The target was the ribosomal processing cysteine protease Prp (Terrabacteria group), possibly a single domain of it: MTTYYIERKTNEALIEVKGHAGCGTSGHDIVCAAISMACQMTANLIDKLDLRYNILDLVCEEGYFRLQVKTDNHVVLGIFDNLEEHLIELHSQYPKYLKMKK

The starting binder was a nanobody: QVQLQESGGGLVQAGGSLRLSCAASGSGFRINEMGWYRQAPGKEREFVAAIRSGGRTKYADSVKGRFTISRDNAKNTVYLQMNSLKPEDTAVYYCAVLARRLYLNLYWGQGTQVTVSS

Backbone model:
Amino acid sequence: MTTYYIERKTNEALIEVKGHAGCGTSGHDIVCAAISMACQMTANLIDKLDLRYNILDLVCEEGYFRLQVKTDNHVVLGIFDNLEEHLIELHSQYPKYLKMKK
Amino acid sequence: QVQLQESGGGLVQAGGSLRLSCAASGSGFRINEMGWYRQAPGKEREFVAAIRSGGRTKYADSVKGRFTISRDNAKNTVYLQMNSLKPEDTAVYYCAVLARRLYLNLYWGQGTQVTVSS
């Protein structure tokens, strides 16, 4: 079981993913692999686009991912939204593997 | 993991200079970027300066022309030369290192106080 939590403020957004998946995964199922890759690609993409200074915090471990970003840059906001949309999709299709933390 | 050792903060008169240092230690990591952020009491942490592994630099507008970032790749150390200091530069300065071991992470130093008296 992996959980994800999303918090949005006026100019900031936070995502936290933990459990069997994070940046790395202890699980070997397709859902854990998808979560892990989505988290890593999101963080890597912000850096590759030279938008790193919008990252307020980034923690990447096996079974854990935390990304906090400034969202007043529309590209960073779009990248963050893309990760959220994919996690919502995975939750919808695989509710036993991924759950939203309220 | 990657550990960061900061030094060089202190008290200085307006118009003075300070040089901050931050050494990254550990094994099995590759640095993408080293930089500095600062946080004054009651304010959000803000970007100051960064230097990429390829040497490209970036500065906040408020410090351009006064601060110079540089690095020693052999020692994995970043330096911030702060000249023409103003009271508004007073803050805790944090070293920030974006590096990959297995995954990309942002590592933070403990912070060093810089106080600029008028």

The site on the target spanned helix residues Gln40, Arg52 and Tyr53, a strand from Leu56 to Glu61, and nearby loop residues including Cys23 and Gly24. At the start, the binder's CDR3 lay along that strand, while its CDR1, CDR2 and framework gathered around the helical part. Numbering is sequential along each chain, not by an antibody scheme. All structures and effects here were computed predictions, judged at the interface, and none was measured. Swaps were always in the binder, and each variant was compared with the template, the best design up to then.

Variant 1 combined p.Glu33Asp in CDR1 with p.Leu98Trp, p.Tyr103Phe and p.Leu106Ile in CDR3. The predicted effect was positive. Asp33 kept the salt bridge to target Arg52 and added a hydrogen bond to target Tyr53. Trp98 gave up target Asp47 and lay against Arg52 and Tyr53, plausible partners for a broad ring. Phe103 stayed against target Cys23, Gly24, Gln40 and Cys60, suggesting that the hydroxyl was dispensable. Ile106 traded target Arg52 for Asp57 and kept the backbone hydrogen bond with Leu58. No swap could be credited alone, and all four entered the template.

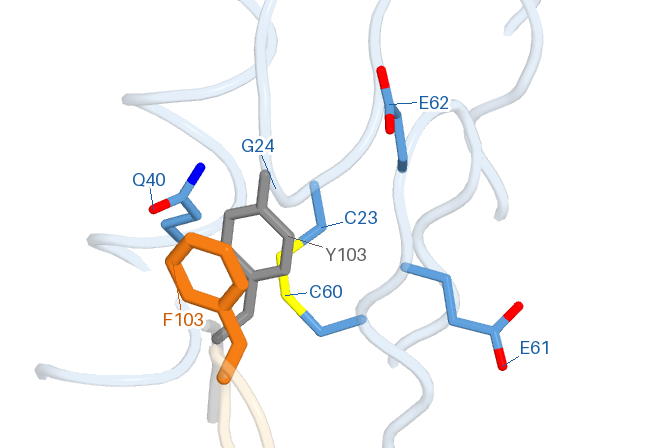
The p.Tyr103Phe swap near target Cys23, Gly24, Gln40 and Cys60, with the old side chain gray, the new one orange and target residues blue. Each close-up shows one of several predicted models, with close polar atoms joined by dashes; the text counts only contacts that most of the models share.

Variant 2 carried p.Lys58Val in CDR2, plus p.Leu104Ile, p.Asn105Lys and p.Ile106Trp. Its predicted effect was strongly negative, and the binder could not be placed reliably. In the template, Lys58 rested on target Tyr53, while Asn105 and Ile106 hydrogen-bonded to the target strand's backbone. A long lysine and a bulky tryptophan may have disturbed that close pairing.

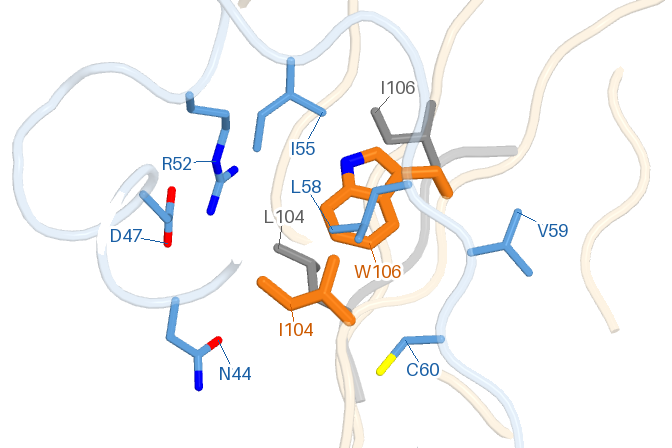
The p.Ile106Trp and p.Leu104Ile swaps, overlaid on the template's pose, near target Arg52, Ile55, Leu58 and Cys60.

Variant 3 paired p.Asn32Tyr in CDR1 with p.Asn105Leu, for a large negative predicted effect. Asn32 had hydrogen-bonded to target Arg52, and Asn105 to the backbone of target Cys60, but their replacements only grazed those residues. Leucine has no side-chain group able to make such a bond. Binder Phe103 also lost target Cys23 and Gly24, and new framework salt bridges evidently did not compensate.

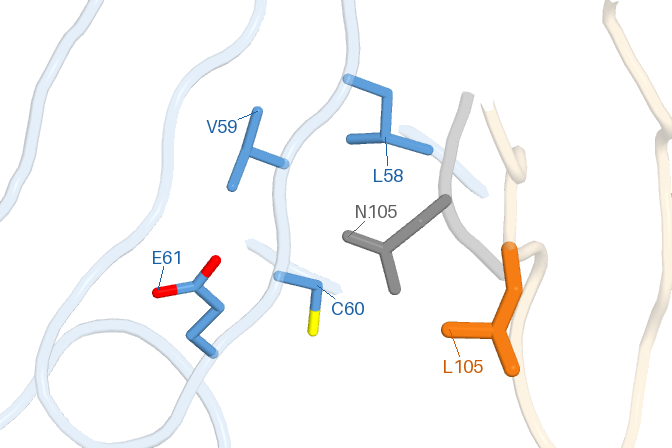
The p.Asn105Leu swap beside target Leu58, Val59, Cys60 and Glu61.

Variant 4 made p.Trp98Leu, p.Asn105Ser and p.Ile106Leu, and the predicted effect came out negative. Ser105 preserved the hydrogen bond to target Cys60 but lost the packing with Val59 and Cys60. Leu106 had the same partners as isoleucine. Leu98 touched target Asp47 and Arg52 but not Tyr53, which also lost binder Asp33 and Ala50. Thinner coverage of that tyrosine was a plausible cost.

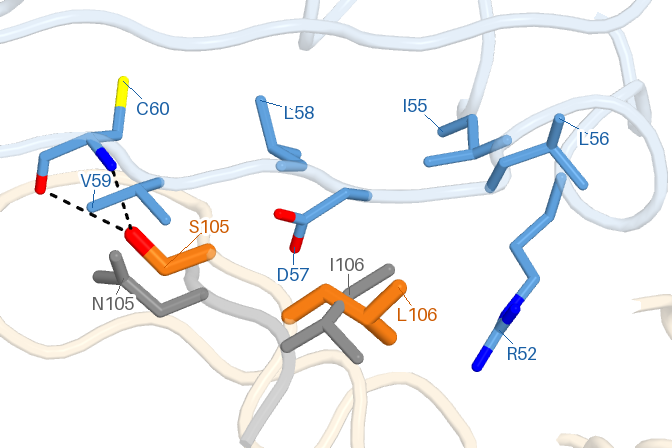
The p.Ile106Leu and p.Asn105Ser swaps along target Asp57, Leu58, Val59 and Cys60.

Variant 5 introduced p.Leu104Gly and p.Ile106Val. The predicted effect was sharply negative, with no dependable model of the complex. Leu104 had only brushed the target, whereas Ile106 had sat against target Asp57 and Leu58. Glycine may have loosened CDR3, and valine offered less nonpolar surface, but the two effects could not be separated.

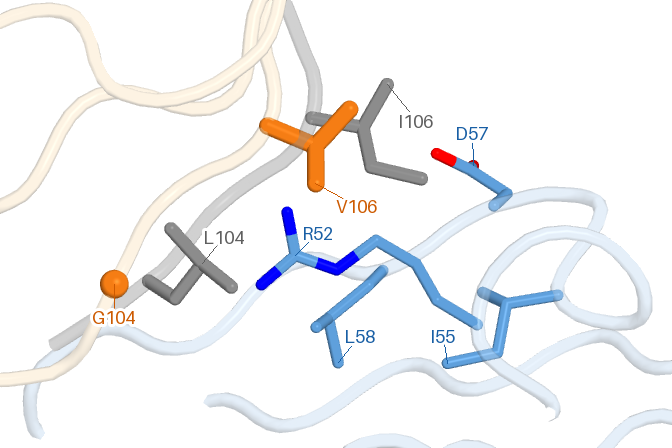
The p.Ile106Val and p.Leu104Gly swaps, superimposed on the template's pose, near target Arg52, Ile55, Asp57 and Leu58.

Variant 6 consisted of p.Arg30Ser in CDR1 and p.Arg56Gly in CDR2, and had a positive predicted effect. Position 30 made no lasting contact before or after. Gly56 gave up a salt bridge to target Asp50 and gained nothing, so the contacts did not explain the result, although that bridge was evidently not essential. Both swaps were carried forward.

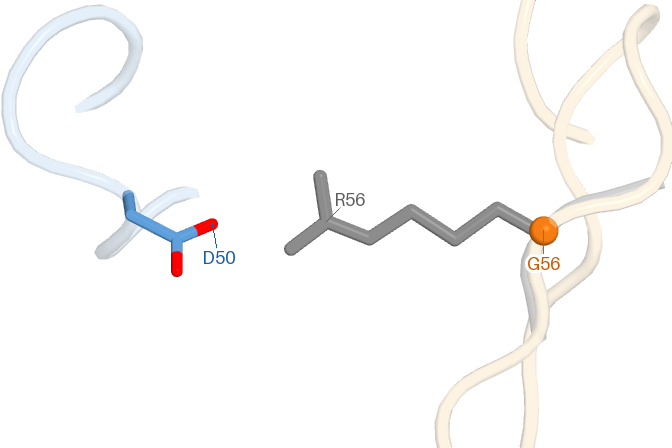
The p.Arg56Gly swap near target Asp50.

Variant 7 brought together p.Asp33Asn, p.Trp98Leu and p.Phe103Arg. A strongly negative effect was predicted, and the binder's position became uncertain. The swaps removed the charge that paired with target Arg52, the ring beside target Tyr53, and the ring against target Cys23, Gly24 and Cys60. That last patch is largely uncharged and probably suited arginine poorly.

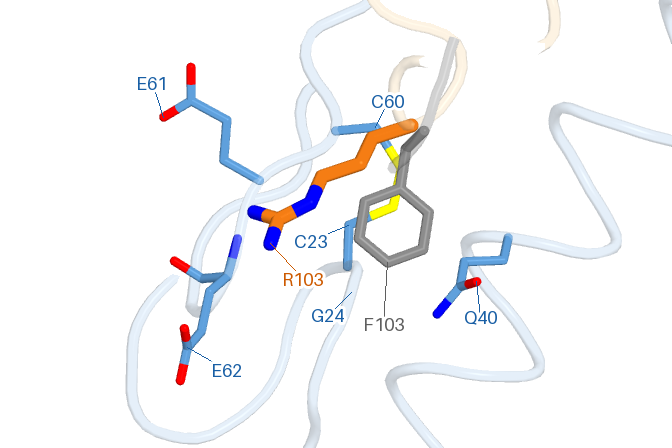
The p.Phe103Arg swap near target Cys23, Gly24, Gln40, Cys60 and Glu61.

For variant 8, with p.Ala50Val in CDR2, p.Trp98Glu and p.Leu104Trp, the predicted effect was heavily negative. No trustworthy arrangement emerged. Binder Ala50 and Trp98 had both touched target Tyr53, with Trp98 also reaching Arg52 and Ile55. Glutamate might have paired with the arginine, but could hardly replace the ring's nonpolar face. The larger residues at 50 and 104 may also have caused crowding.

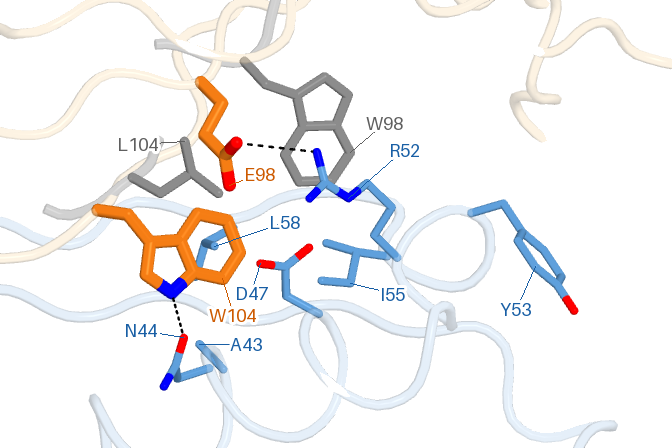
The p.Leu104Trp and p.Trp98Glu swaps near target Asp47, Arg52, Tyr53, Ile55 and Leu58.

Variant 9 contained p.Asn32Trp, p.Phe103Thr and p.Ile106Leu. Its predicted effect was also very negative, leaving the docking unresolved. Leu106 had been accommodated in earlier models, so suspicion fell more on the other two swaps. Threonine was probably too short to cover Phe103's patch on the target, and tryptophan put a bulky ring where Asn32 had bonded to target Arg52.

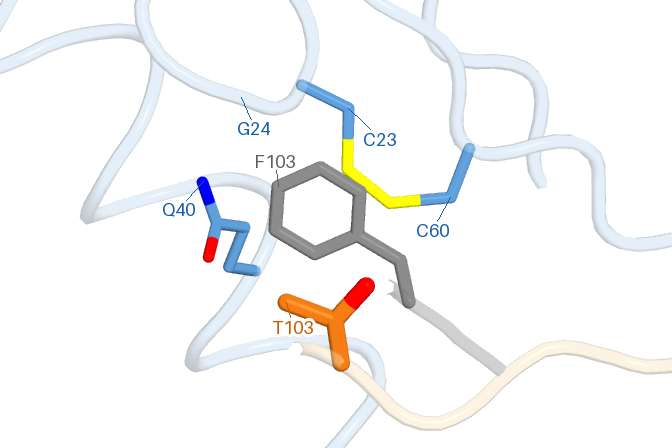
The p.Phe103Thr swap near target Cys23, Gly24, Gln40 and Cys60.

Variant 10 joined p.Asn32Tyr to p.Phe103Trp, with a negative predicted effect. Trp103 kept contact with target Cys23, Gly24, Gln40 and Cys60, so a larger ring seemed to fit. Tyr32 again lost the hydrogen bond to target Arg52. That was the more visible cost, though a penalty from tryptophan could not be excluded.

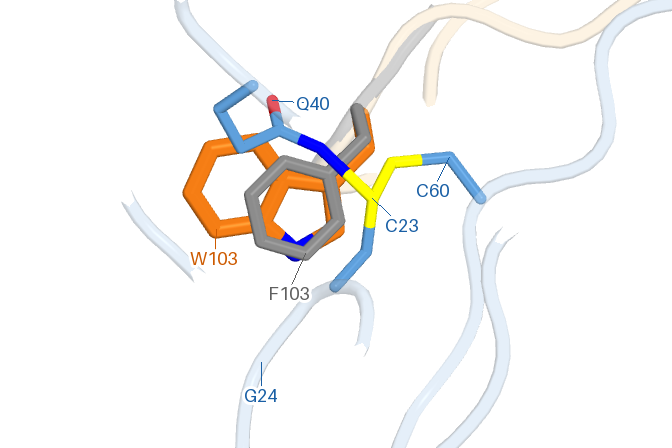
The p.Phe103Trp swap near target Cys23, Gly24, Gln40 and Cys60.

Variant 11 made p.Arg52Lys in CDR2, with p.Leu102Arg and p.Leu104Met in CDR3. Here the predicted effect was positive. The binder's Lys52 brushed target Tyr53 instead of Asp50, Arg102 came lightly against target Glu62, and Met104 stayed marginal, as leucine had been. Framework Glu44 gained a salt bridge to target Lys9. Better charge matching may have helped, but such light contacts gave no firm explanation. This variant became the template.

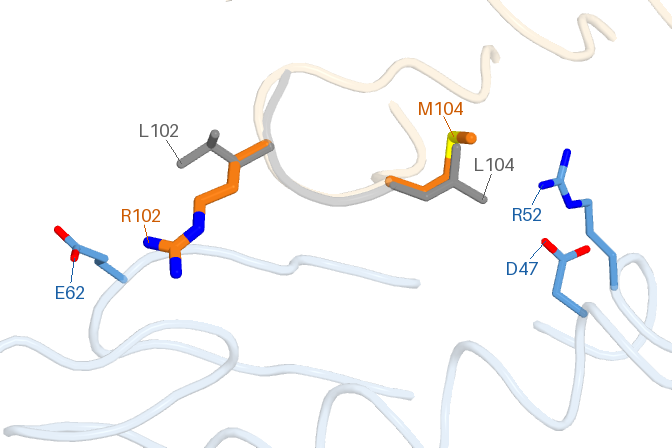
The p.Leu104Met and p.Leu102Arg swaps near target Asp47, Arg52 and Glu62.

Variant 12 combined p.Ala50Val and p.Asn105Arg, and the predicted effect was large and negative. Arg105 formed a salt bridge with target Glu61 but lost the hydrogen bond to the Cys60 backbone. Val50 no longer touched target Tyr53, and binder Asp33 and Trp98 lost that residue too. The extra bulk may have pushed the tyrosine and the binder apart. Another new salt bridge, from binder Lys52 to target Asp50, did not offset these losses.

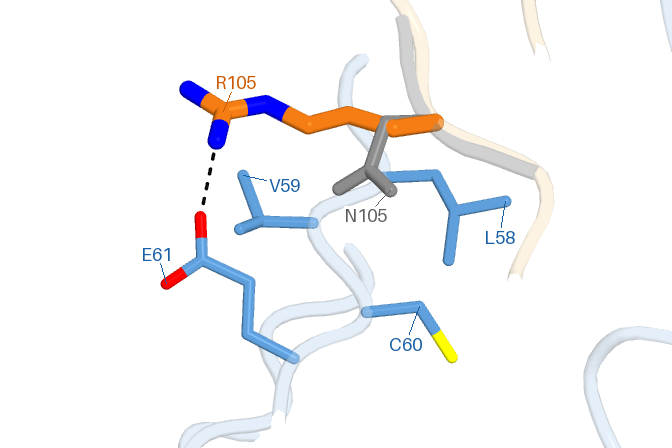
The p.Asn105Arg swap beside target Leu58, Val59, Cys60 and Glu61.

Variant 13 carried p.Asp33Asn, p.Ala50Asn, p.Trp98Tyr and p.Ile106Val. The predicted effect was markedly negative, and no convincing complex formed in the models. The first three swaps all altered residues around target Arg52 and Tyr53, removing a charge, enlarging a small side chain and shrinking a ring. Valine also trimmed the side chain facing target Leu58. Any of these could have contributed.

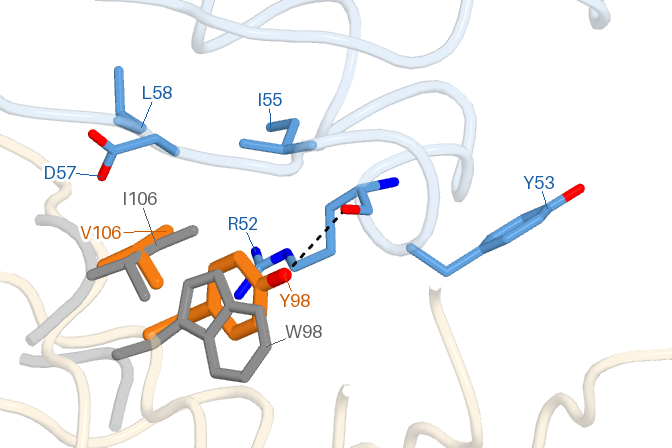
The p.Ile106Val and p.Trp98Tyr swaps near target Arg52, Tyr53, Asp57 and Leu58.

Variant 14, with p.Asp33Gly, p.Ala50Asp, p.Phe103Ser and p.Met104Gln, gave a strongly negative predicted effect. The binder's new Asp50 took over the salt bridge to target Arg52, and Gln104 hydrogen-bonded to target Asp47. However, positions 33, 50 and 98 all lost target Tyr53, and Ser103 retained only Cys60 from the patch that phenylalanine had covered. The new polar bonds apparently could not replace the lost packing.

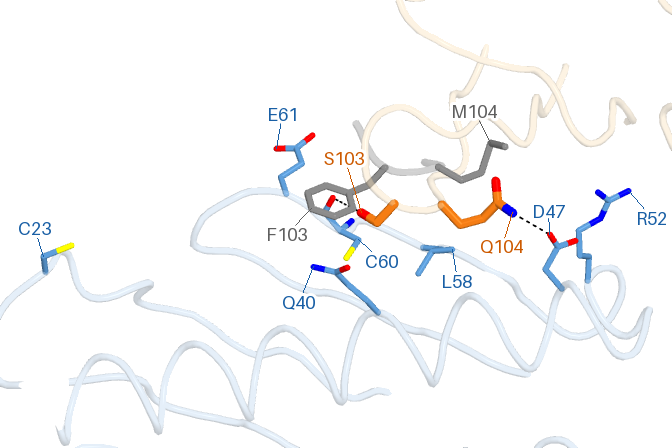
The p.Phe103Ser and p.Met104Gln swaps near target Cys23, Gln40, Asp47, Leu58 and Cys60.

Variant 15 comprised p.Asp33Asn, p.Lys52Arg and p.Phe103His. Its predicted effect was negative by a wide margin. Asn33 still touched target Arg52, but without the salt bridge or the hydrogen bond to Tyr53. The binder's restored Arg52 paired with target Asp50 while sitting close to the like charge of the target's Arg52. The smaller, more polar His103 kept target Cys23 and Cys60 but lost Gly24, Gln40 and Glu61. Binder Ala50 and Trp98 also parted from target Tyr53.

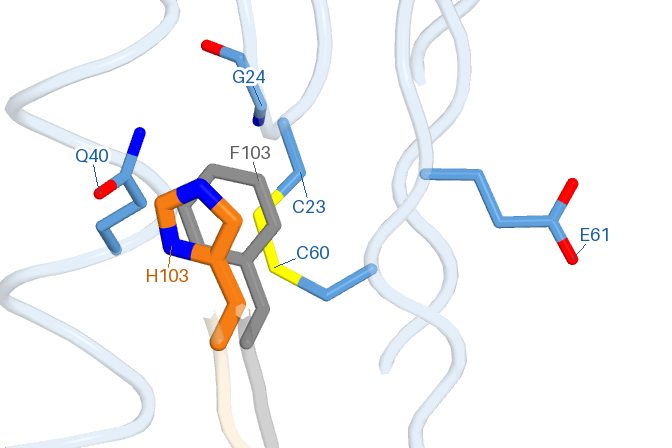
The p.Phe103His swap near target Cys23, Gly24, Gln40, Cys60 and Glu61.

Variant 16 applied p.Asp33Glu and p.Ile106Leu, and the predicted effect was negative. Glu33 kept both polar bonds, to target Arg52 and Tyr53. Leu106 kept the backbone bond with target Leu58 but lost the packing with Asp57 and Leu58. Framework Tyr37 lost target Ile55 and Leu56, and binder Glu44 lost its salt bridge. These conservative swaps may together have shifted how the binder sat.

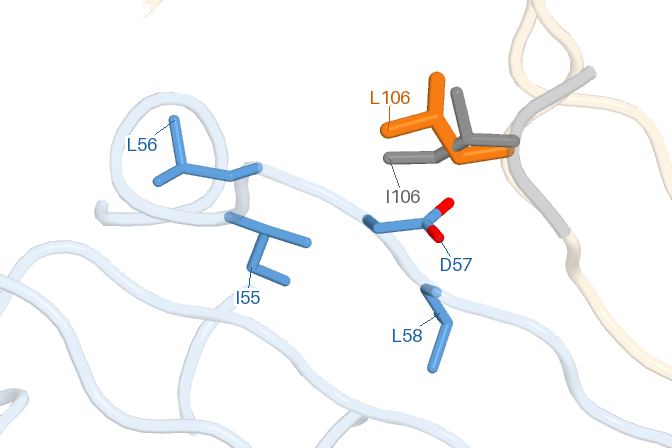
The p.Ile106Leu swap beside target Ile55, Leu56, Asp57 and Leu58.

The best design overall was variant 11, which accumulated the swaps of variants 1, 6 and 11. Its modelled interface was confident, and the predicted effect relative to the start was strongly positive: QVQLQESGGGLVQAGGSLRLSCAASGSGFSINDMGWYRQAPGKEREFVAAIKSGGGTKYADSVKGRFTISRDNAKNTVYLQMNSLKPEDTAVYYCAVWARRRFMNIYWGQGTQVTVSS

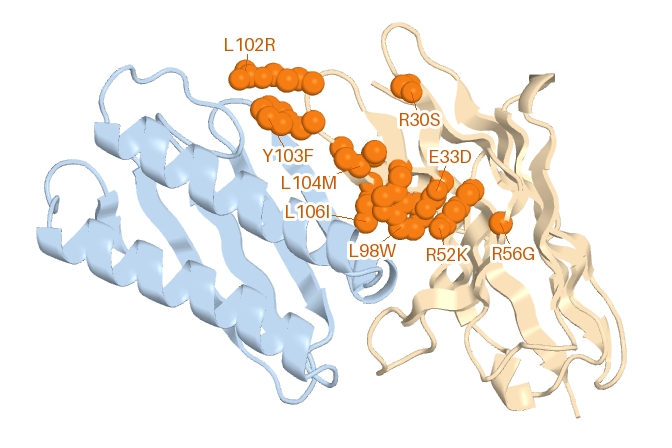
The whole final complex, with the target pale blue, the binder pale orange and side chains that differ from the start shown as orange spheres.

The predictions favored a binder that held three neighboring parts of this target, though no swap was tested alone. Around target Arg52 and Tyr53, they favored a short acid at binder position 33, a small hydrogen-bonding asparagine at 32, alanine at 50 and a broad tryptophan at 98, supported by Phe47 and Lys58. Along the target strand, they favored Asn105 bonding to the Cys60 backbone and Ile106 pairing with Leu58, with binder Tyr37 and Trp108 against target Leu56. At the patch formed by target Cys23, Gly24, Gln40 and Cys60, they favored a nonpolar aromatic ring at 103, with phenylalanine the best supported.

The changes to avoid, on these predictions, were losing the charge at 33, adding bulk at 32 or 50, and placing small or charged residues at 103. Side chains at 105 that dropped the backbone bond were also disfavored, while 104 did best as methionine or leucine. Extra salt bridges, including those to target Asp50, never made up for lost contact with Tyr53 or the strand.